Student: How does a binder cover a site where aromatic rings sit among carboxylates, amides and loop backbone, so that burying greasy surface also means satisfying polar groups? The target is a GTP cyclohydrolase 1 type 2 homolog from Bacillota, and the design is a 75-residue minibinder.

Target sequence: MKIAEIISCLDKQGEWVNRSLTRDRLLIGDDEQEVNQVIVCWVATFDIIEKAINAKCHFIITHENPFYLESTLLPTNVRIAQHEKKALLEKNNIAVYRCHDLWDLYPEYGVRDQWAQLLKLNFEEAVQDSFIRIATDVNMSTLQLAKHITECIEPYFQYGIQIIGSQTKNIKRLGIGTGACTNIFEMCQKQVDACLVSDDGIDNWGAVQWAVDHHIPLLVVNHMTSEAAGMRGLKEYLNHQITGVEFIYEPNTYGIYNIGKDTSF

Starting binder: MSERDKEFIELAEKIEKAIKKRELEGYLADFAWQIVKQARYKARVGLKISDHTFEYLREFLEALESGKLEEFLRR

The two are predicted to dock like this:
Amino acid sequence: MKIAEIISCLDKQGEWVNRSLTRDRLLIGDDEQEVNQVIVCWVATFDIIEKAINAKCHFIITHENPFYLESTLLPTNVRIAQHEKKALLEKNNIAVYRCHDLWDLYPEYGVRDQWAQLLKLNFEEAVQDSFIRIATDVNMSTLQLAKHITECIEPYFQYGIQIIGSQTKNIKRLGIGTGACTNIFEMCQKQVDACLVSDDGIDNWGAVQWAVDHHIPLLVVNHMTSEAAGMRGLKEYLNHQITGVEFIYEPNTYGIYNIGKDTSF
Amino acid sequence: MSERDKEFIELAEKIEKAIKKRELEGYLADFAWQIVKQARYKARVGLKISDHTFEYLREFLEALESGKLEEFLRR
């Protein structure tokens, strides 16, 4: 199957997506190539590109931009690294397509809903234009909930999470978000007892201080971890929609190890 | 692009300009910039924007321009 035909399967659904604004596009490579194997990942690192080369895979679908940033005003070392990664892909005839805007809210299989599904909690019905999901009847302490989440995320190479605030509060309503769409204030306007956020949700002291002052515990995962299950969902979706092509999810982007002085590895 | 989609983009741009004119600090700045980030993203993904989302953003803008953002956050 041509890469262009695979992209068309995603882009046909993207017709309701604002194509003048979306970041979803072929980033590099020849879409007239025929392929029978595709790697799906959160971001195409050098290690993932090397796996594609070794497997003779010529198409990668990525969620995040593997070329670091989209600015032309980057430090010289960053621009050199962008060039090196692009040259490696071109030399090996590997195309890369970014599937980001379509997939963040794609019903059931997308980033938001797969994050909720991974947690094995009871959720309110998804709000069509909201990036937030609300779990109800959680009935765990913050610490119990953190241990539960830690078990759910280990398949995505995050080992441990952070808690900010009370470890003993009984949590009934949990707000969750993914990546950059993790808004503590919006979650709290939905009357949650705690928030599960990415590191984007704690990148500024103001939001964290506000949560502490209002007795809202924060449970924190990495941005990648909150979105990784959605990329597995994309792989599964494409395997259901397309015959004669093997879609392989690569879960190993990078490992995250939360280290305390009593931590044992 | 629908007339409603254009209206939403214009509202998000108006909010961003209003935030830039205010020297918000601390968590109020964080809250306000998260609103803009989410609005821009919704416009990019082409979602059908609900009447509730429009009303929320209009109320946010009114609160921002009248200096009542703290009250809006607590509702």

Tutor: The binder lays its second helix across the site, with support from the following loop and helices 3 and 4. All the structures and binding outcomes here are computed, and none is measured. Each step is compared with the parent, meaning the best design so far.

Student: What is your best estimate for R44Q: does it strengthen, weaken or preserve binding?

Tutor: It weakens it, by this estimate. Binder Arg44, on helix 2, forms a salt bridge with target Asp101 and lies against Leu21 and Arg23. Glutamine removes the like charge beside Arg23, but the variant has no reliable bound position. I infer that the salt bridge is worth more than the repulsion costs. Arg44 stays.

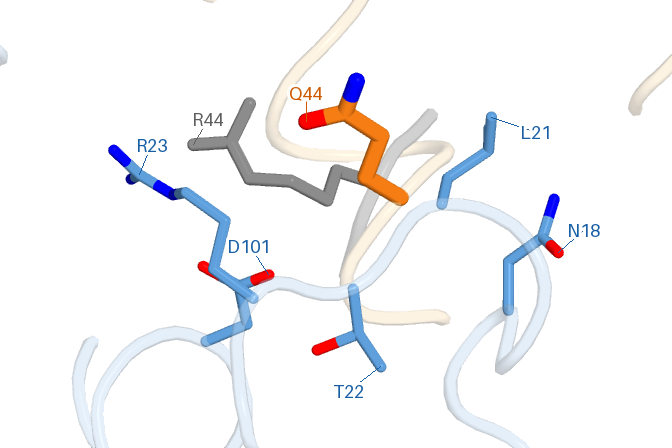
R44Q is overlaid on the parent's pose near target Leu21, Arg23 and Asp101, with the old side chain gray, the new one orange and target residues blue. Dashes in these pictures mark polar contacts in a single prediction; the text follows the consensus of the predictions, so the two can differ.

Student: Does Q38E hurt binding?

Tutor: Yes, it is predicted to hurt. Binder Gln38, on helix 2, only grazes target Phe131, Cys181, Asn183 and Glu186, and the variant cannot be placed with confidence. Glutamate is nearly the same shape, so repulsion from Glu186 is a plausible cause. The parent stands.

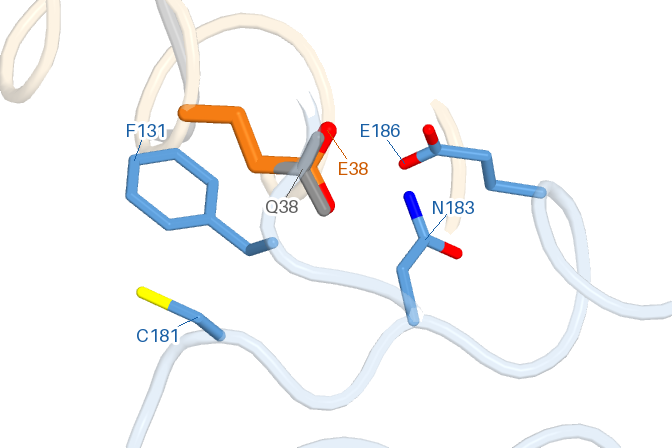
Q38E is overlaid on the parent's pose beside target Phe131, Cys181, Asn183 and Glu186.

Student: In short, what is the expected effect of Y27T, D30N and G46K together?

Tutor: They are expected to diminish binding. On helix 2, binder Tyr27 covers target Phe185, Gly206 and Trp210, while binder Asp30 hydrogen-bonds to Asn204 and the Ala207 backbone. Gly46, in the binder's loop, skims target Trp16, Val17 and Asn18. No clear pose emerges, and the lost ring, lost charge or less flexible loop could each be responsible. None is kept.

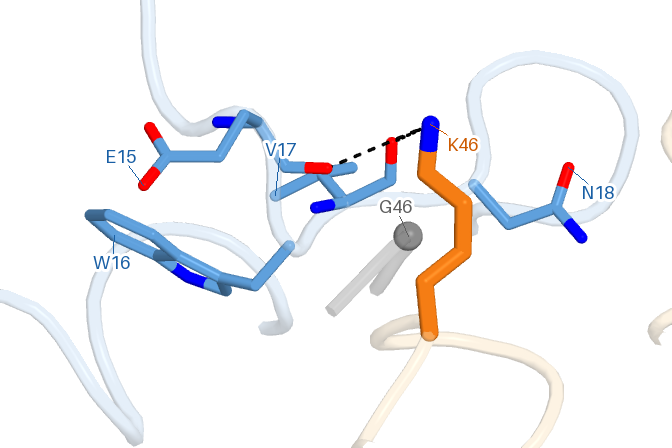
G46K is shown with target Glu15, Trp16, Val17 and Asn18.

Student: Would you estimate that F31L with V45A strengthens, weakens or preserves binding?

Tutor: The pair weakens it, by this estimate, and is dropped. On helix 2, binder Phe31 rests on target Phe185 and binder Val45 on target Asp101. Both side chains shrink, probably burying less surface, but without a dependable pose I cannot divide the blame.

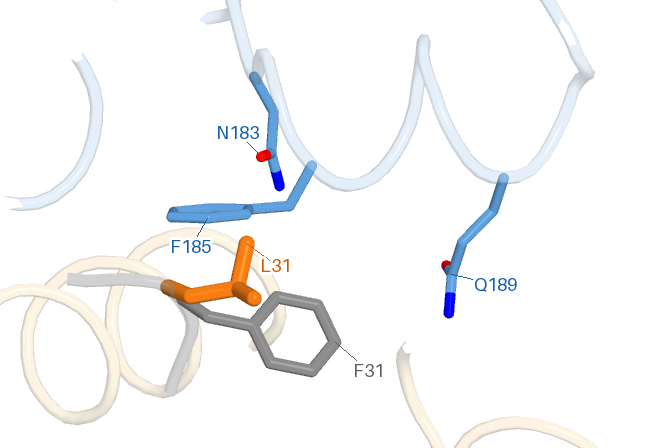
F31L is overlaid on the parent's pose near target Asn183, Phe185 and Gln189.

Student: Does L73Y hurt binding?

Tutor: Yes, modelled binding suffers. Binder Leu73, on helix 4, nestles against target Phe185 and Trp210, and its backbone hydrogen-bonds to Gln189. The tyrosine variant finds no convincing placement. Aromatic neighbours do not guarantee room for another ring, and this one may be too bulky. Leucine stays.

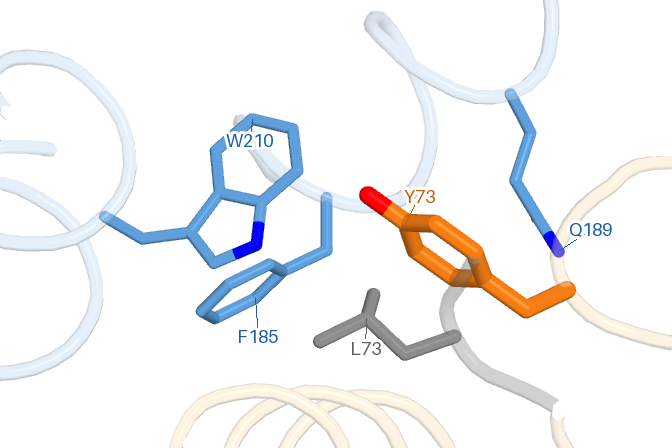
L73Y is shown with target Phe185, Gln189 and Trp210.

Student: What effect is expected from A43V, V45I and T53S?

Tutor: They are expected to enhance binding greatly, and this becomes the parent. Where binder Val45 met target Asp101, the longer Ile45 reaches Leu105 and Phe131, more natural partners for a hydrocarbon. Binder Val43, on helix 2, only brushes target Asn18 and Leu21, as alanine did. Binder Ser53, on helix 3, keeps threonine's hydrogen bond to target Asp129.

Elsewhere, binder Phe31 gains contact with target Asn183, binder Tyr41 hydrogen-bonds to target His100, and binder Arg44 makes a backbone-to-backbone hydrogen bond with target Asn18. Binder Asp30 and Leu73 lose their packing against target Phe185 and Trp210, respectively. Ile45 is a tempting explanation, but the gain belongs to the three changes together.

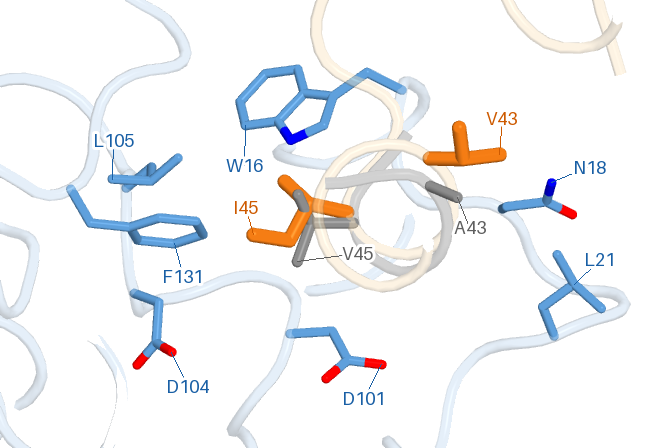
V45I and A43V are shown with target Asn18, Leu21, Asp101, Leu105 and Phe131.

Student: On that parent, do F31L, V43A and I45L strengthen, weaken or preserve binding?

Tutor: They weaken it sharply, by this estimate, and are discarded. The binder gives up the Phe31 ring against target Asn183 and Phe185, trims the lightly engaged Val43, and moves the branch point of the side chain facing target Leu105 and Phe131. Shape may matter as well as greasiness, though no trustworthy pose shows how.

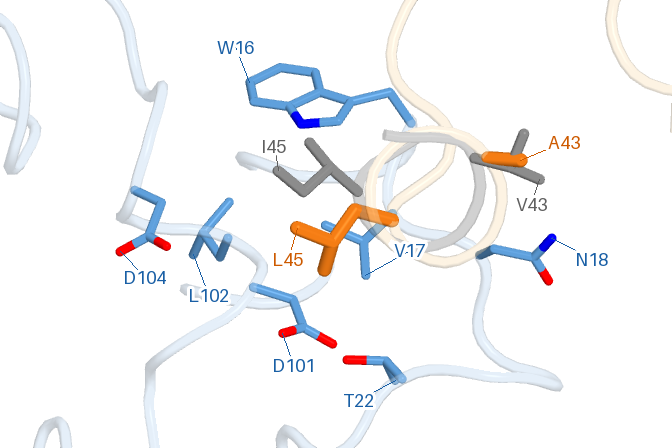
I45L and V43A are overlaid on the parent's pose near target Trp16, Asn18, Asp101 and Asp104.

Student: Does D30T hurt binding?

Tutor: Yes, it is computed to hurt, so Asp30 stays. Binder Thr30 touches and hydrogen-bonds to target Asn204 just as aspartate does, so the local contacts do not explain the result. Farther away, binder Arg44 loses its backbone bond to target Asn18, and binder Leu47 trades target Trp16 and Gln128 for Asp129.

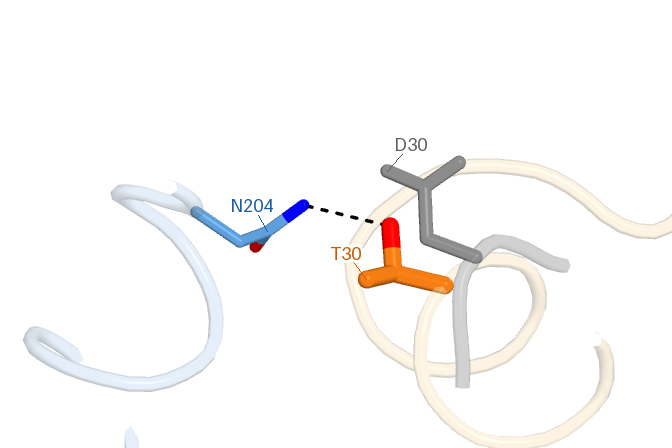
D30T is shown beside target Asn204.

Student: Briefly, what is the expected effect of F31L alone?

Tutor: It is expected to diminish binding greatly. Binder Leu31 still meets target Phe185 but no longer reaches Asn183. Binder Arg44 loses its backbone bond to target Asn18 and its packing against Asp101, while binder Leu47 swaps target Trp16 for Asp129. With the change isolated, I infer that the broad, flat ring helps seat the whole helix. Phe31 is retained.

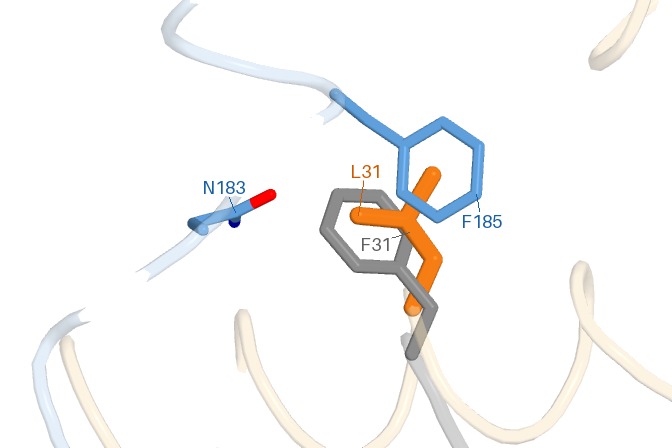
F31L is shown with target Asn183 and Phe185.

Student: What is your estimate for K42G, R44Y and S50R: stronger, weaker or the same?

Tutor: Much weaker, by this estimate. Binder Lys42 lies against target Phe131 and hydrogen-bonds to the Asp129 backbone, while Ser50, in the binder's loop, holds that same aspartate through backbone and side chain. Binder Arg44 supplies the salt bridge to target Asp101. Replacing all three probably dismantles this polar network, and glycine may also loosen the helix. The variant has no settled pose and is dropped.

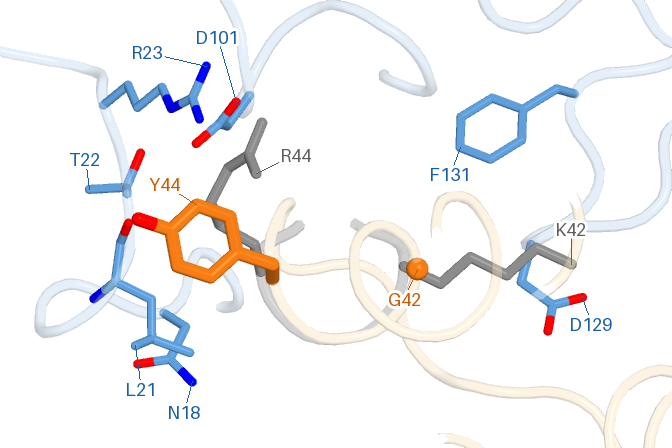
R44Y and K42G are overlaid on the parent's pose near target Arg23, Asp101, Asp129 and Phe131.

Student: Does I9L with Q34F hurt binding?

Tutor: No, it is predicted to help, and both changes enter the parent. Binder Gln34, on helix 2, only skims target Asn183, whereas Phe34 spreads over Cys181, Thr182, Asn183 and Glu186. Even polar residues offer carbon and flat peptide groups for a ring to cover. Binder Gln38 gains a hydrogen bond to target Glu186, and binder Leu47 exchanges target Trp16 for Asp129, although binder Arg44 and Ile45 lose packing against target Asp101 and Leu105, respectively.

Binder position 9, on helix 1, makes no lasting target contact with either side chain. Phe34 is thus the likelier contributor, but an effect of Leu9 on the fold cannot be excluded.

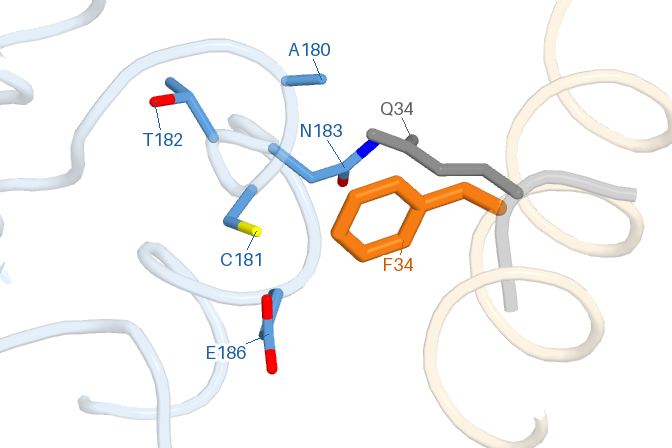
Q34F is shown with target Cys181, Thr182, Asn183 and Glu186.

Student: What should I expect from Y27L, D30V and Q38N?

Tutor: They are expected to diminish binding greatly. Binder Leu27 keeps target Phe185 and Gly206 but misses Trp210. Binder Val30 touches target Asn204 without the hydrogen bond, and the shorter binder Asn38 loses the bond to target Glu186 and hardly reaches Phe131. Binder Leu73 also slips off target Phe185. These losses may add up, and the parent stands.

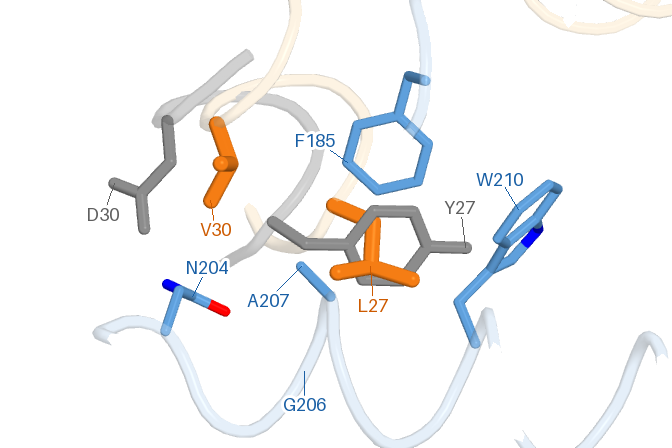
Y27L and D30V are shown with target Phe185, Asn204, Gly206 and Trp210.

Student: By your best estimate, does L47V strengthen, weaken or preserve binding?

Tutor: It strengthens it, by this estimate, and is carried forward. In the binder's loop, Leu47 contacts target Leu105, Asp129 and Phe131. Valine keeps the first two and takes up Trp16 in place of Phe131. Binder Arg44 regains its packing against target Asp101, and binder Ile45 against target Leu105. The more compact side chain may let its neighbours settle closer.

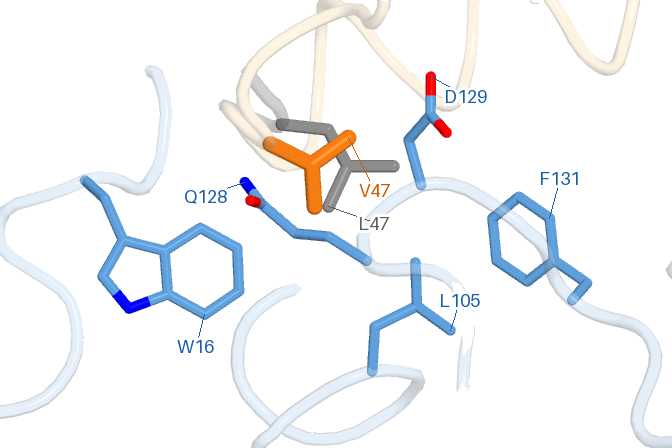
L47V is shown with target Trp16, Leu105, Asp129 and Phe131.

Student: Does Y27H hurt binding?

Tutor: Yes, it hurts predicted binding. Binder His27 retains target Phe185 and Gly206 but loses Trp210, as leucine did. The smaller, more polar ring seems unable to span this aromatic patch, so tyrosine stays.

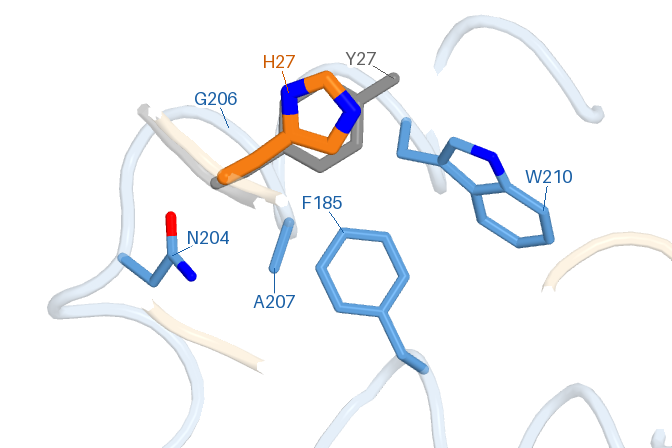
Y27H is shown with target Phe185, Gly206 and Trp210.

Student: What is the expected effect of Y27K, F31L and I45V?

Tutor: They are expected to diminish binding severely. The binder loses the Tyr27 and Phe31 rings around target Phe185 and shortens Ile45, which lies against target Asp101, Leu105 and Phe131. Poorer packing at both ends of the contact is plausible, but the pose is too uncertain to confirm it. None is kept.

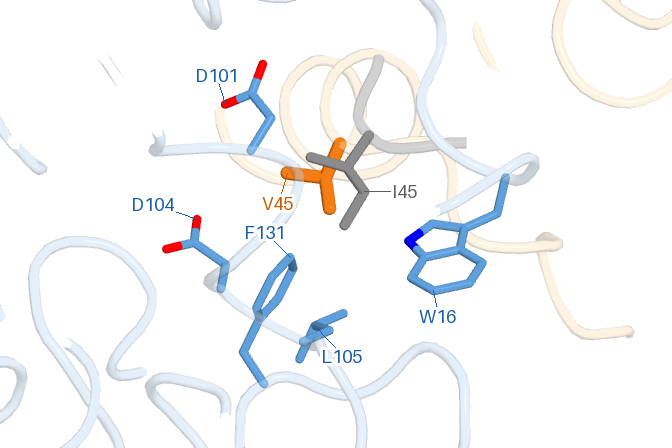
I45V is shown with target Asp101, Leu105 and Phe131.

Student: Does Y27K with Y41N strengthen, weaken or preserve binding?

Tutor: It weakens it greatly, by this estimate. Binder Tyr41, on helix 2, fits among target His100, Asp104, Phe131 and Cys181 and hydrogen-bonds to the first two. Asparagine is probably too short for both jobs, while lysine at binder position 27 brings a charge to an aromatic patch. No reliable pose separates their effects, and the parent is unchanged.

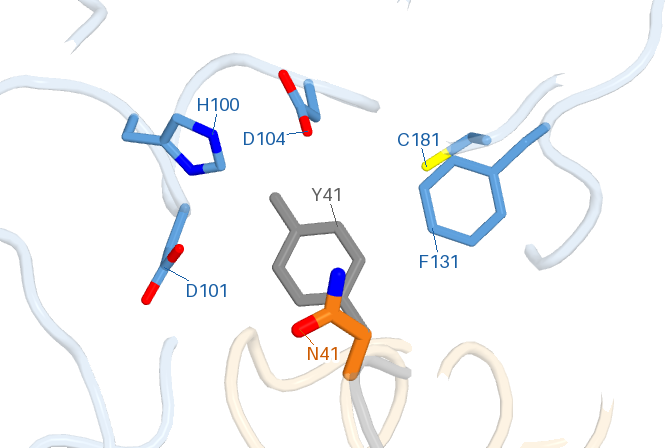
Y41N is overlaid on the parent's pose near target His100, Asp104, Phe131 and Cys181.

Student: Do D5E, Q38N and L73E hurt binding?

Tutor: Yes, they are predicted to hurt badly, and are dropped. Binder Asn38 keeps target Phe131 but loses the hydrogen bond to Glu186, which also parts from binder Phe31. Binder Glu73 merely grazes target Phe185, Gln189 and Trp210, and a carboxylate is probably a poor substitute for leucine there. On helix 1, binder position 5 loses only a faint contact with target Asn18.

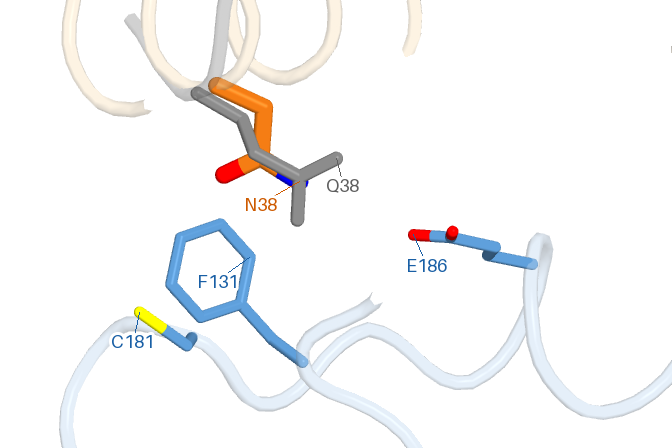
Q38N is shown with target Phe131, Cys181 and Glu186.

Student: What is the expected effect of F34Y with Y41N?

Tutor: It is expected to diminish binding greatly. Binder Asn41 has no steady target contact, and binder Tyr34 lands on a different patch, target Thr76, Asn77 and Ile80. Binder Gln38 loses its bond to target Glu186, and binder Ile45 leaves target Leu105. Losing Tyr41 may free the binder to shift, though the added hydroxyl could contribute. Neither change is kept.

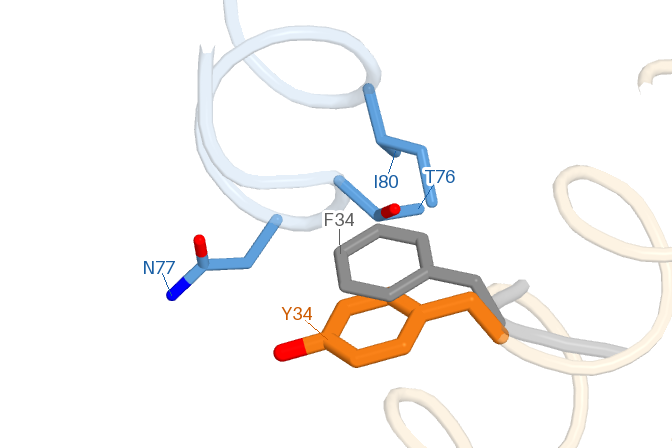
F34Y is shown near target Thr76, Asn77 and Ile80, with the parent overlaid on the new pose.

Student: Which design comes out best overall?

Tutor: The one carrying I9L, Q34F, A43V, V45I, L47V and T53S. It is predicted to bind far better than the start, with a confidently modelled interface.

Its sequence is: MSERDKEFLELAEKIEKAIKKRELEGYLADFAWFIVKQARYKVRIGVKISDHSFEYLREFLEALESGKLEEFLRR

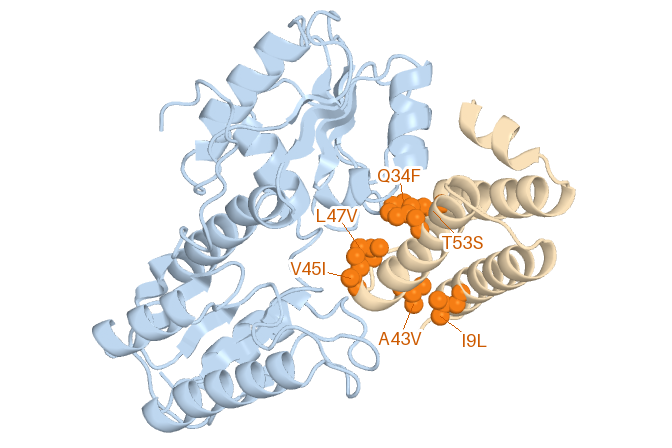
The final complex is shown with the target pale blue, the binder pale orange and side chains that differ from the start as orange spheres.

Student: So what does this target want from a binder?

Tutor: The predictions favor a row of aromatic rings along helix 2. Binder Tyr27 spans target Phe185 and Trp210, and binder Phe31 covers target Asn183 and Phe185, each supported by a single change. Binder Phe34 lies over the target surface from Cys181 to Glu186, and binder Tyr41 bonds to target His100 and Asp104, though their evidence comes from combined changes.

They also favor polar partners with the right charge and reach: binder Arg44 for target Asp101, binder Gln38 for target Glu186, binder Asp30 for target Asn204, and binder Lys42, Ser50 and Ser53 around target Asp129. The preferred aliphatic residues are binder Ile45 and Val47 beside target Leu105, and binder Leu73 against target Phe185.

On the binder, the predictions argue against shrinking the rings, removing the charge at position 44, putting an acid or a shorter amide at 38, and placing a bulky ring or, less certainly, an acid at 73.